Researcher: The target is an archaeal response regulator: MIEKKRILVVDDDPDILSSLKSILEFKGYMVDTAVNGREAIEKSKSEYYNLALLDIKLPDMEGTDLLTKIHRTTPKMMKVMLTGYPSLENAVKSLNLGADAYIMKPVKPEVLLKTIEEKLREQSEIESMSEEKVREWMETRLKKIRVEG

The starting minibinder is: NDDGTATVTVEVPKDEYNSFEGVINLMIDMKKLVKRIYGDSIRRLKLSIVYDDTGEEIARLFYDRDKDKVDVEFLIDSLKDVLN

In silico complex, binder last:
Amino acid sequence: MIEKKRILVVDDDPDILSSLKSILEFKGYMVDTAVNGREAIEKSKSEYYNLALLDIKLPDMEGTDLLTKIHRTTPKMMKVMLTGYPSLENAVKSLNLGADAYIMKPVKPEVLLKTIEEKLREQSEIESMSEEKVREWMETRLKKIRVEG
Amino acid sequence: NDDGTATVTVEVPKDEYNSFEGVINLMIDMKKLVKRIYGDSIRRLKLSIVYDDTGEEIARLFYDRDKDKVDVEFLIDSLKDVLN
Repeated sequence: MIEKKRILVVDDDPDILSSLKSILEFKGYMVDTAVNGREAIEKSKSEYYNLALLDIKLPDMEGTDLLTKIHRTTPKMMKVMLTGYPSLENAVKSLNLGADAYIMKPVKPEVLLKTIEEKLREQSEIESMSEEKVREWMETRLKKIRVEG
Repeated sequence: NDDGTATVTVEVPKDEYNSFEGVINLMIDMKKLVKRIYGDSIRRLKLSIVYDDTGEEIARLFYDRDKDKVDVEFLIDSLKDVLN
């Protein structure tokens, strides 16, 4: 039996939670949901999640606050921001606080699933790599890099 | 590189990086790689993203090891307009 990845979906909209849960479970993921930031934090203490989908606008806190408050794990949980209220400010804040991806709503299922697969692969491969191997991995992913010393 | 500063240019195809979402996700990926690869050996990193056909600079990323912080600039206003 192939080991299943576990995903936490955090959004205050129950229709969005239900839809994302169905899409992800159809692809074989184990999925838990949270309707606010406090619930997400508590669930992260009770269960290990490979990846979290975090809405930026939550009723009790900004979703960007979850980037620093969610329980730290090893391997580190991948954090994908998902927002219907995109802005330059919250995108830059997400980048600075350690988000692993930023996706705008409405979400195309194919884009979401591709992003999740990439981040989970990254989690598995990068965590186990030496610094030399990470450098090689970076050079193969980018189409062209020019370094000026 | 004498002062611990490295400048890196990444060339990207316009048809893949013509949206705010695409560029911000590239920035997220580059920040992660910069912290892993260069954070221990480089004091400052200047990253420039340009279109591969025109050479037009579209965004910049600055890493400061001492502050452990990345600053980002978008140089093309159409990429900053996420509400279009």

Modeller: Every structure and binding verdict here comes from computation rather than experiment.

Researcher: Is the binder's V8->P mutant worth pursuing for binding?

Modeller: Yes, it is predicted to bind better and becomes the baseline. This loop residue grazes target I145, R146 and V147 either way, and proline also brushes E148. Such light contacts explain little; proline may stiffen the loop.

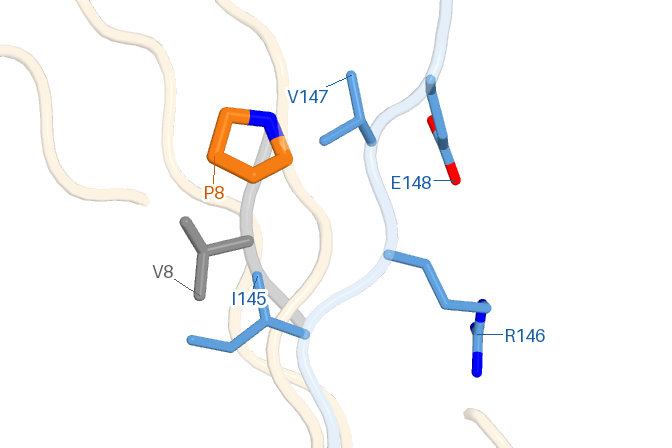
V8->P near target I145 to E148, with the old side chain gray, the new orange and target residues blue. Dashes in these pictures mark polar contacts in a single prediction; only those that persist from model to model count as bonds in the text.

Researcher: Up, down or flat: binding after T9->Y?

Modeller: Flat, by prediction, so T9 stays. In strand 2, threonine hydrogen-bonds to target E148 and pairs backbones with R146. Tyrosine instead rests against target K144, perhaps an even trade.

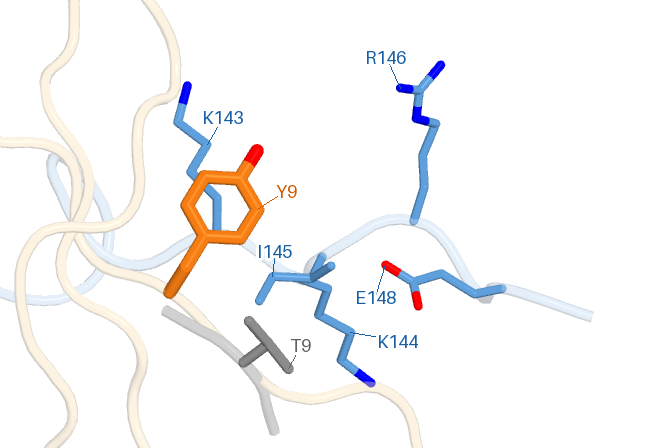
T9->Y with target K144, R146 and E148.

Researcher: Any binding benefit from E21->K with I24->T?

Modeller: None; it's a large predicted liability. In helix 1, E21 contacts target I103 and M104's backbone, while I24 meets target A91 and Y102. The mutant cannot be placed reliably. Either charge reversal or lost hydrophobic bulk could be responsible.

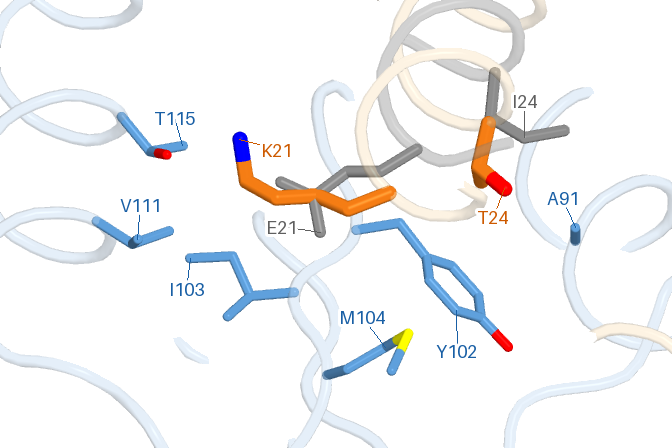
E21->K and I24->T with target A91, Y102, I103 and M104.

Researcher: After N25->V, does the binder hold the target more or less avidly?

Modeller: Far less avidly, the prediction suggests. N25, in helix 1, hydrogen-bonds to target Y102's backbone. Valine's side chain cannot, which may explain why no dependable binding arrangement emerges.

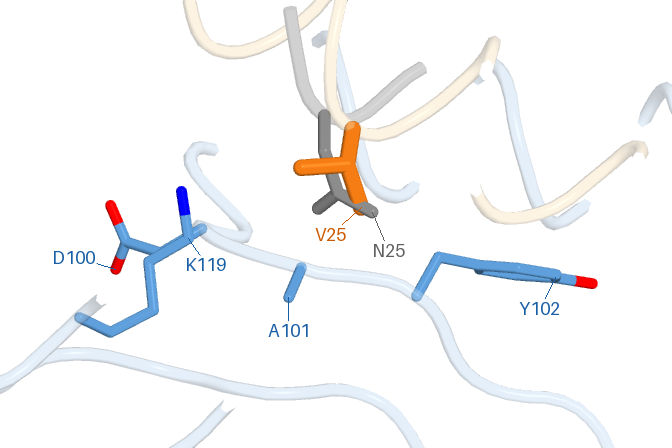
N25->V with target A101 and Y102.

Researcher: Would F20->L bind more weakly than the baseline, or more strongly?

Modeller: Probably neither; they are modelled as roughly equal, so F20 stays. Both side chains reach from helix 1 to target S87, L88 and A91, with leucine exchanging target Y102 for P86. An aromatic ring seems optional.

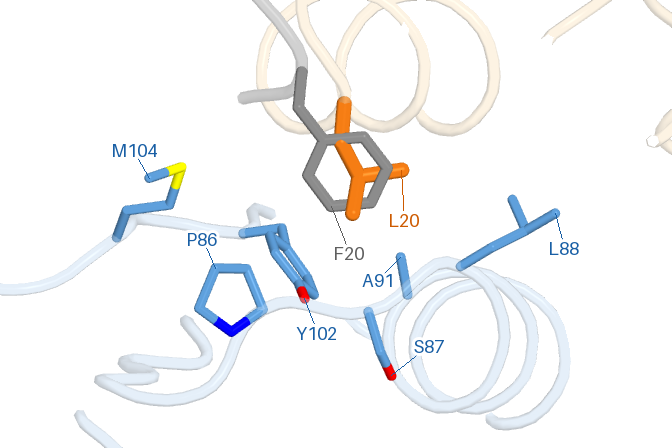
F20->L with target P86, S87, L88, A91 and Y102.

Researcher: What happens to binding with T5->D and E21->Q?

Modeller: It is expected to rise, and both swaps join the baseline. Position 5, in strand 1, makes no lasting target contact either way. Q21 keeps glutamate's contacts with target I103 and M104. Shedding charge beside these hydrophobic residues may help, but neither swap is isolated.

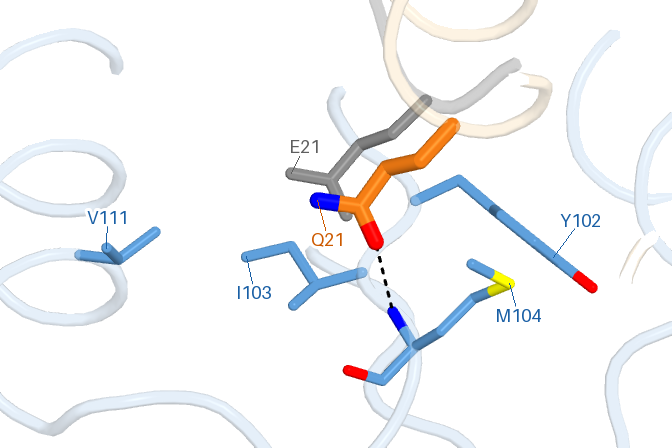
E21->Q with target I103 and M104.

Researcher: Is K32->H with Y38->R worth pursuing?

Modeller: No, predicted binding is worse. In helix 1, K32 forms salt bridges with target D100 and E122; histidine instead hydrogen-bonds to D100 and A99's backbone. R38 reaches target E131, where tyrosine had no steady partner. The lost bridges may outweigh these gains.

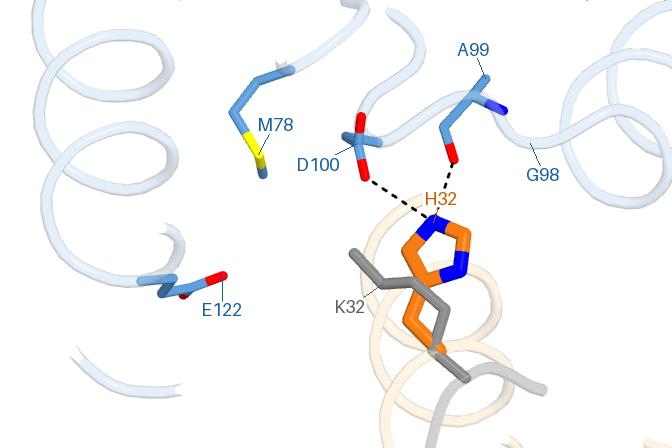
K32->H with target A99, D100 and E122.

Researcher: Up, down or flat after P13->D with K31->F?

Modeller: Flat, as computed, so neither is kept. Aspartate gives up the loop proline's contact with target K144. In helix 1, phenylalanine loses lysine's hydrogen bond to target L95's backbone but still leans on that leucine, which may suffice.

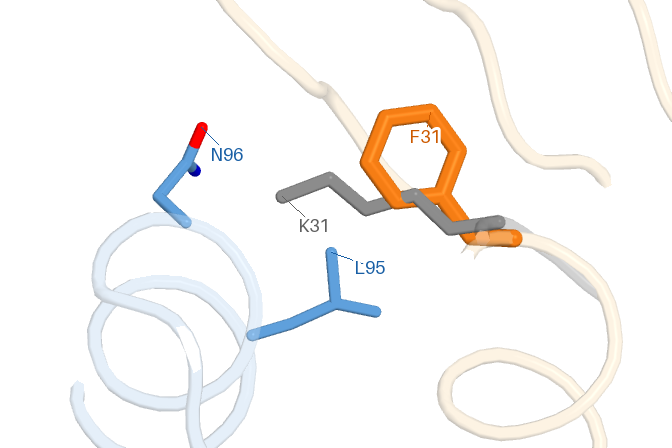
K31->F with target L95 and N96.

Researcher: Any benefit from V70->A?

Modeller: Yes, a predicted benefit, making this the baseline. The strand 5 residue keeps its backbone hydrogen bond to target N96 and stops touching L95. The contacts don't explain the gain, though a smaller side chain might ease crowding.

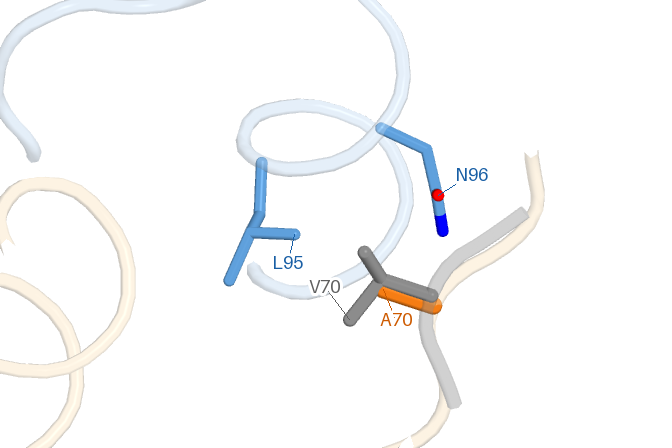
V70->A with target L95 and N96.

Researcher: After L83->R, is binding more or less avid?

Modeller: Apparently neither; predicted binding is unchanged, and L83 stays. Arginine loses this helix 2 position's contact with target P86. The binder shifts and its E11 gains a salt bridge to target K143, possibly compensating.

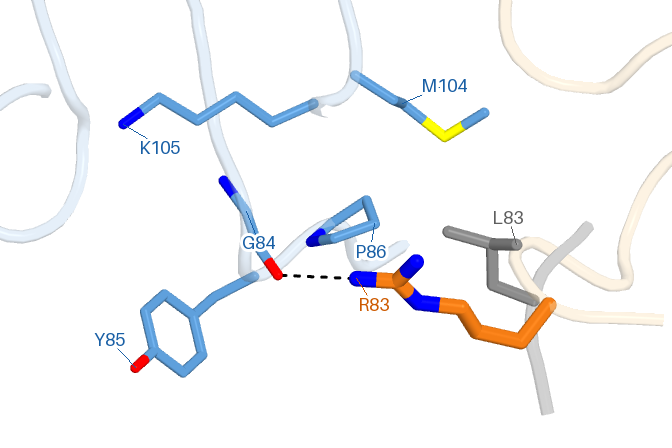
L83->R with target Y85, P86 and K105.

Researcher: Would N25->F be weaker or stronger than the baseline?

Modeller: Much weaker, the prediction says, with no trustworthy placement on the target. Phenylalanine cannot replace asparagine's hydrogen bond to target Y102's backbone, and its ring may be too bulky.

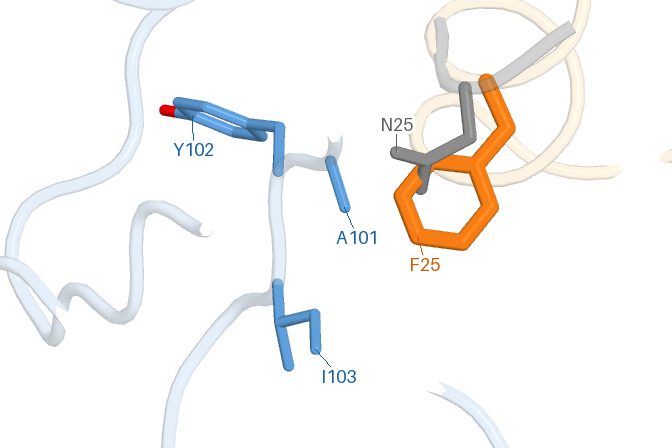
N25->F with target A101, Y102 and I103.

Researcher: What happens with E11->Q?

Modeller: Modelled binding stays put, as does the baseline. In strand 2, E11 only skims target K143 and K144. Glutamine pairs backbones with target R146 and hydrogen-bonds to E148, so extra contacts here need not mean improvement.

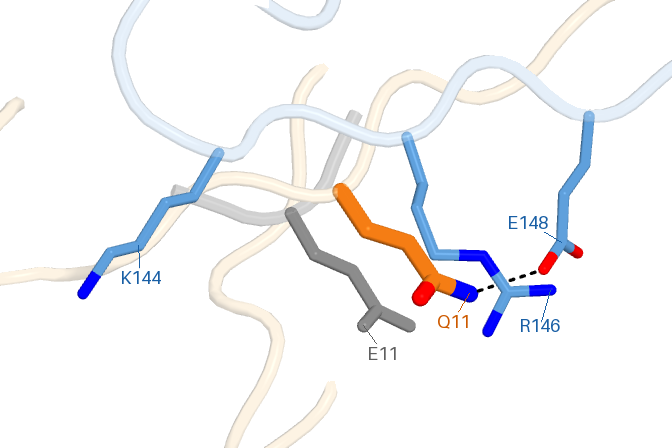
E11->Q with target K144, R146 and E148.

Researcher: Is Q21->R with R36->Y worth pursuing?

Modeller: No, it is predicted to bind far worse. R21 still touches target M104 but loses the bond to its backbone and the I103 contact. Further along helix 1, Y36 keeps target V134 but loses arginine's hydrogen bonds to the I126 and M129 backbones. Either loss could matter.

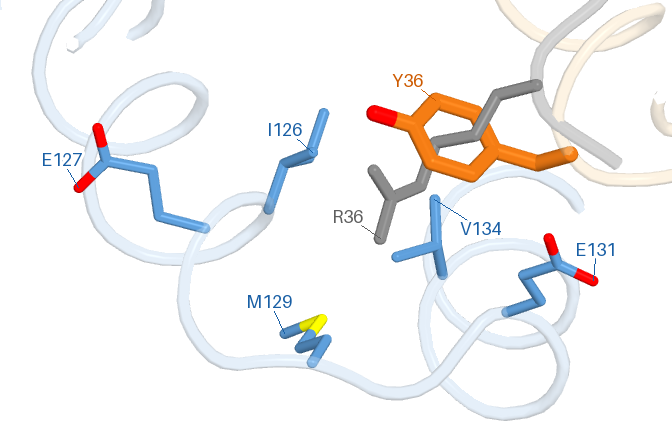
R36->Y with target I126, M129 and V134.

Researcher: Up, down or flat after E11->R with D52->E?

Modeller: Flat in the prediction, so neither is kept. Arginine brings positive charge near target R146, and the loop swap removes D52's salt bridge to target K143. Both look unfavorable, suggesting that these charges count for little.

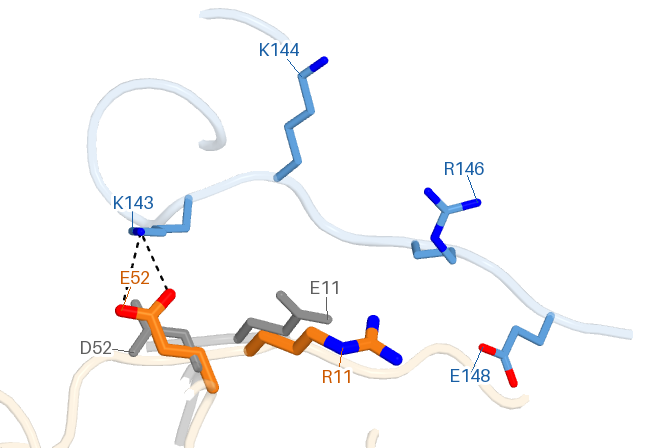
E11->R and D52->E with target K143 and R146.

Researcher: Any benefit from N25->L?

Modeller: None; it's a predicted liability. Leucine lies against target A101 but loses asparagine's packing and hydrogen bond with Y102. Valine, phenylalanine and leucine differ in shape yet all fare worse, pointing to the missing polar amide.

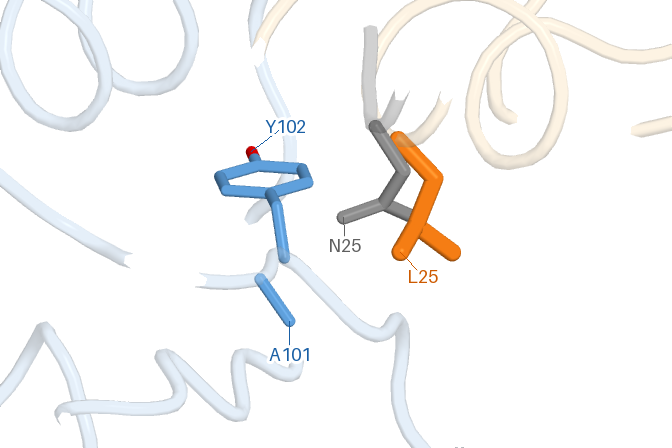
N25->L with target A101 and Y102.

Researcher: After E11->S with D52->E, is binding more or less avid?

Modeller: Neither, as modelled, and the baseline stands. D52's bridge to target K143 disappears again, while serine trades glutamate's glancing contacts for backbone pairing with target R146. Such pairing needs no particular side chain, which may explain the tolerance.

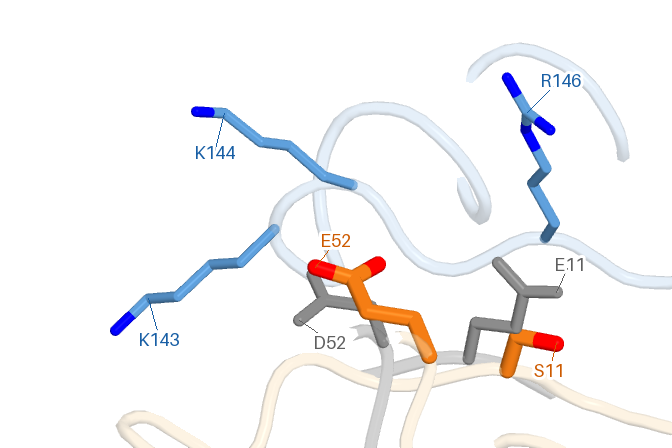
E11->S and D52->E with target K143, K144 and R146.

Researcher: Would T7->N with F20->K be weaker or stronger?

Modeller: Weaker, by prediction. Loop position 7 only brushes the target near E148 either way. Lysine loses F20's packing against target L88 and A91. Since leucine is tolerated there, charge on this hydrophobic patch is the likelier cause.

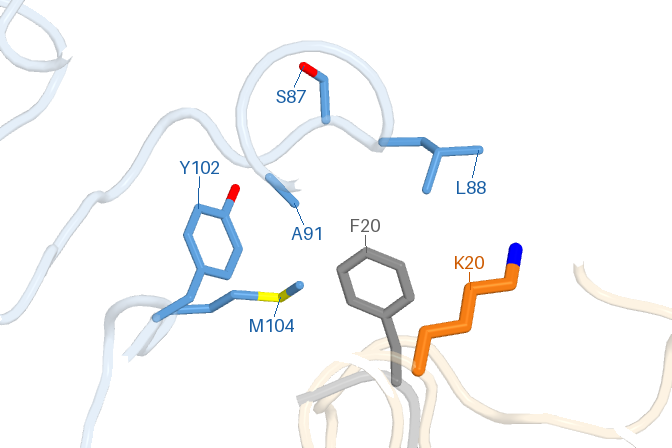
F20->K with target L88, A91 and Y102.

Researcher: What happens with K31->H and F74->I?

Modeller: Computed binding goes up, and both enter the baseline. Histidine stays against target L95 without lysine's bond to its backbone. In strand 5, isoleucine keeps phenylalanine's contact with target L88, which binder V72 now also reaches. The fit may be snugger, but neither swap can take sole credit.

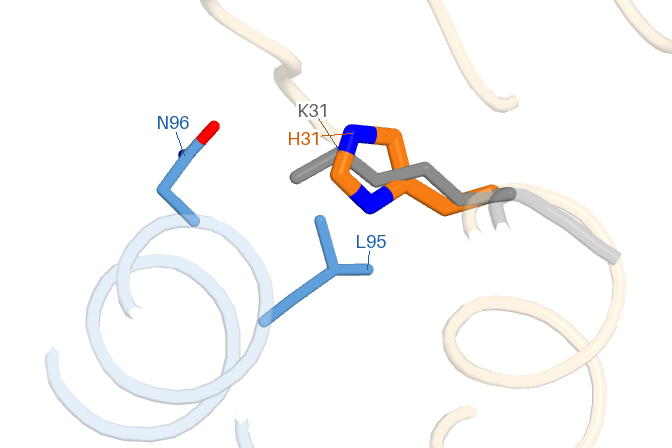
K31->H with target L95 and N96.

Researcher: Is R36->D with L83->I worth pursuing?

Modeller: Not for binding; the prediction is unchanged, so neither is kept. Aspartate loses R36's contacts with target I126, M129 and V134, while position 83 grazes target P86 to L88 either way. R36 thus seems dispensable, casting suspicion on Q21->R earlier, though tyrosine at 36 could do its own harm.

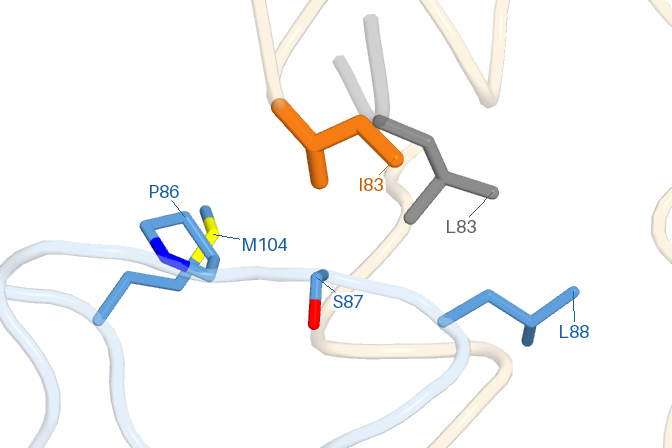
L83->I with target P86, S87 and L88.

Researcher: Which design is best overall?

Modeller: The one carrying T5->D, V8->P, E21->Q, K31->H, V70->A and F74->I, predicted to bind far better than the start: NDDGDATPTVEVPKDEYNSFQGVINLMIDMHKLVKRIYGDSIRRLKLSIVYDDTGEEIARLFYDRDKDKADVEILIDSLKDVLN

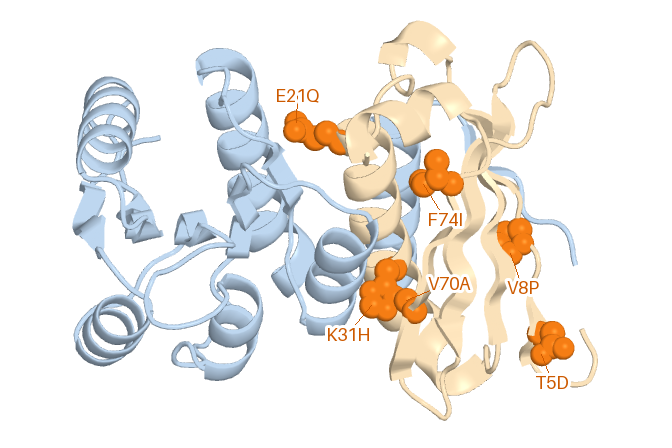
The final complex, with the target pale blue, the binder pale orange and changed side chains as orange spheres.

Researcher: What does this target want from a binder?

Modeller: The predictions favor a helix that combines hydrophobic packing with hydrogen bonds to the target's backbone. The clearest preference is asparagine at binder position 25, bonding to target Y102. Paired swaps more tentatively support neutral Q21 against target I103 and M104, hydrophobic I24 against target A91 and Y102, and positive K32 bridging target D100 and E122.

Around target L88 they favor hydrophobic binder residues: phenylalanine or leucine at 20, with V72 and I74 alongside. They also prefer a small alanine at binder position 70 and proline at 8, while position 11 accepts varied polar side chains. They argue against hydrophobic replacements for N25 and, less certainly, against positive charge at binder positions 20 or 21 and the loss of K32's salt bridges.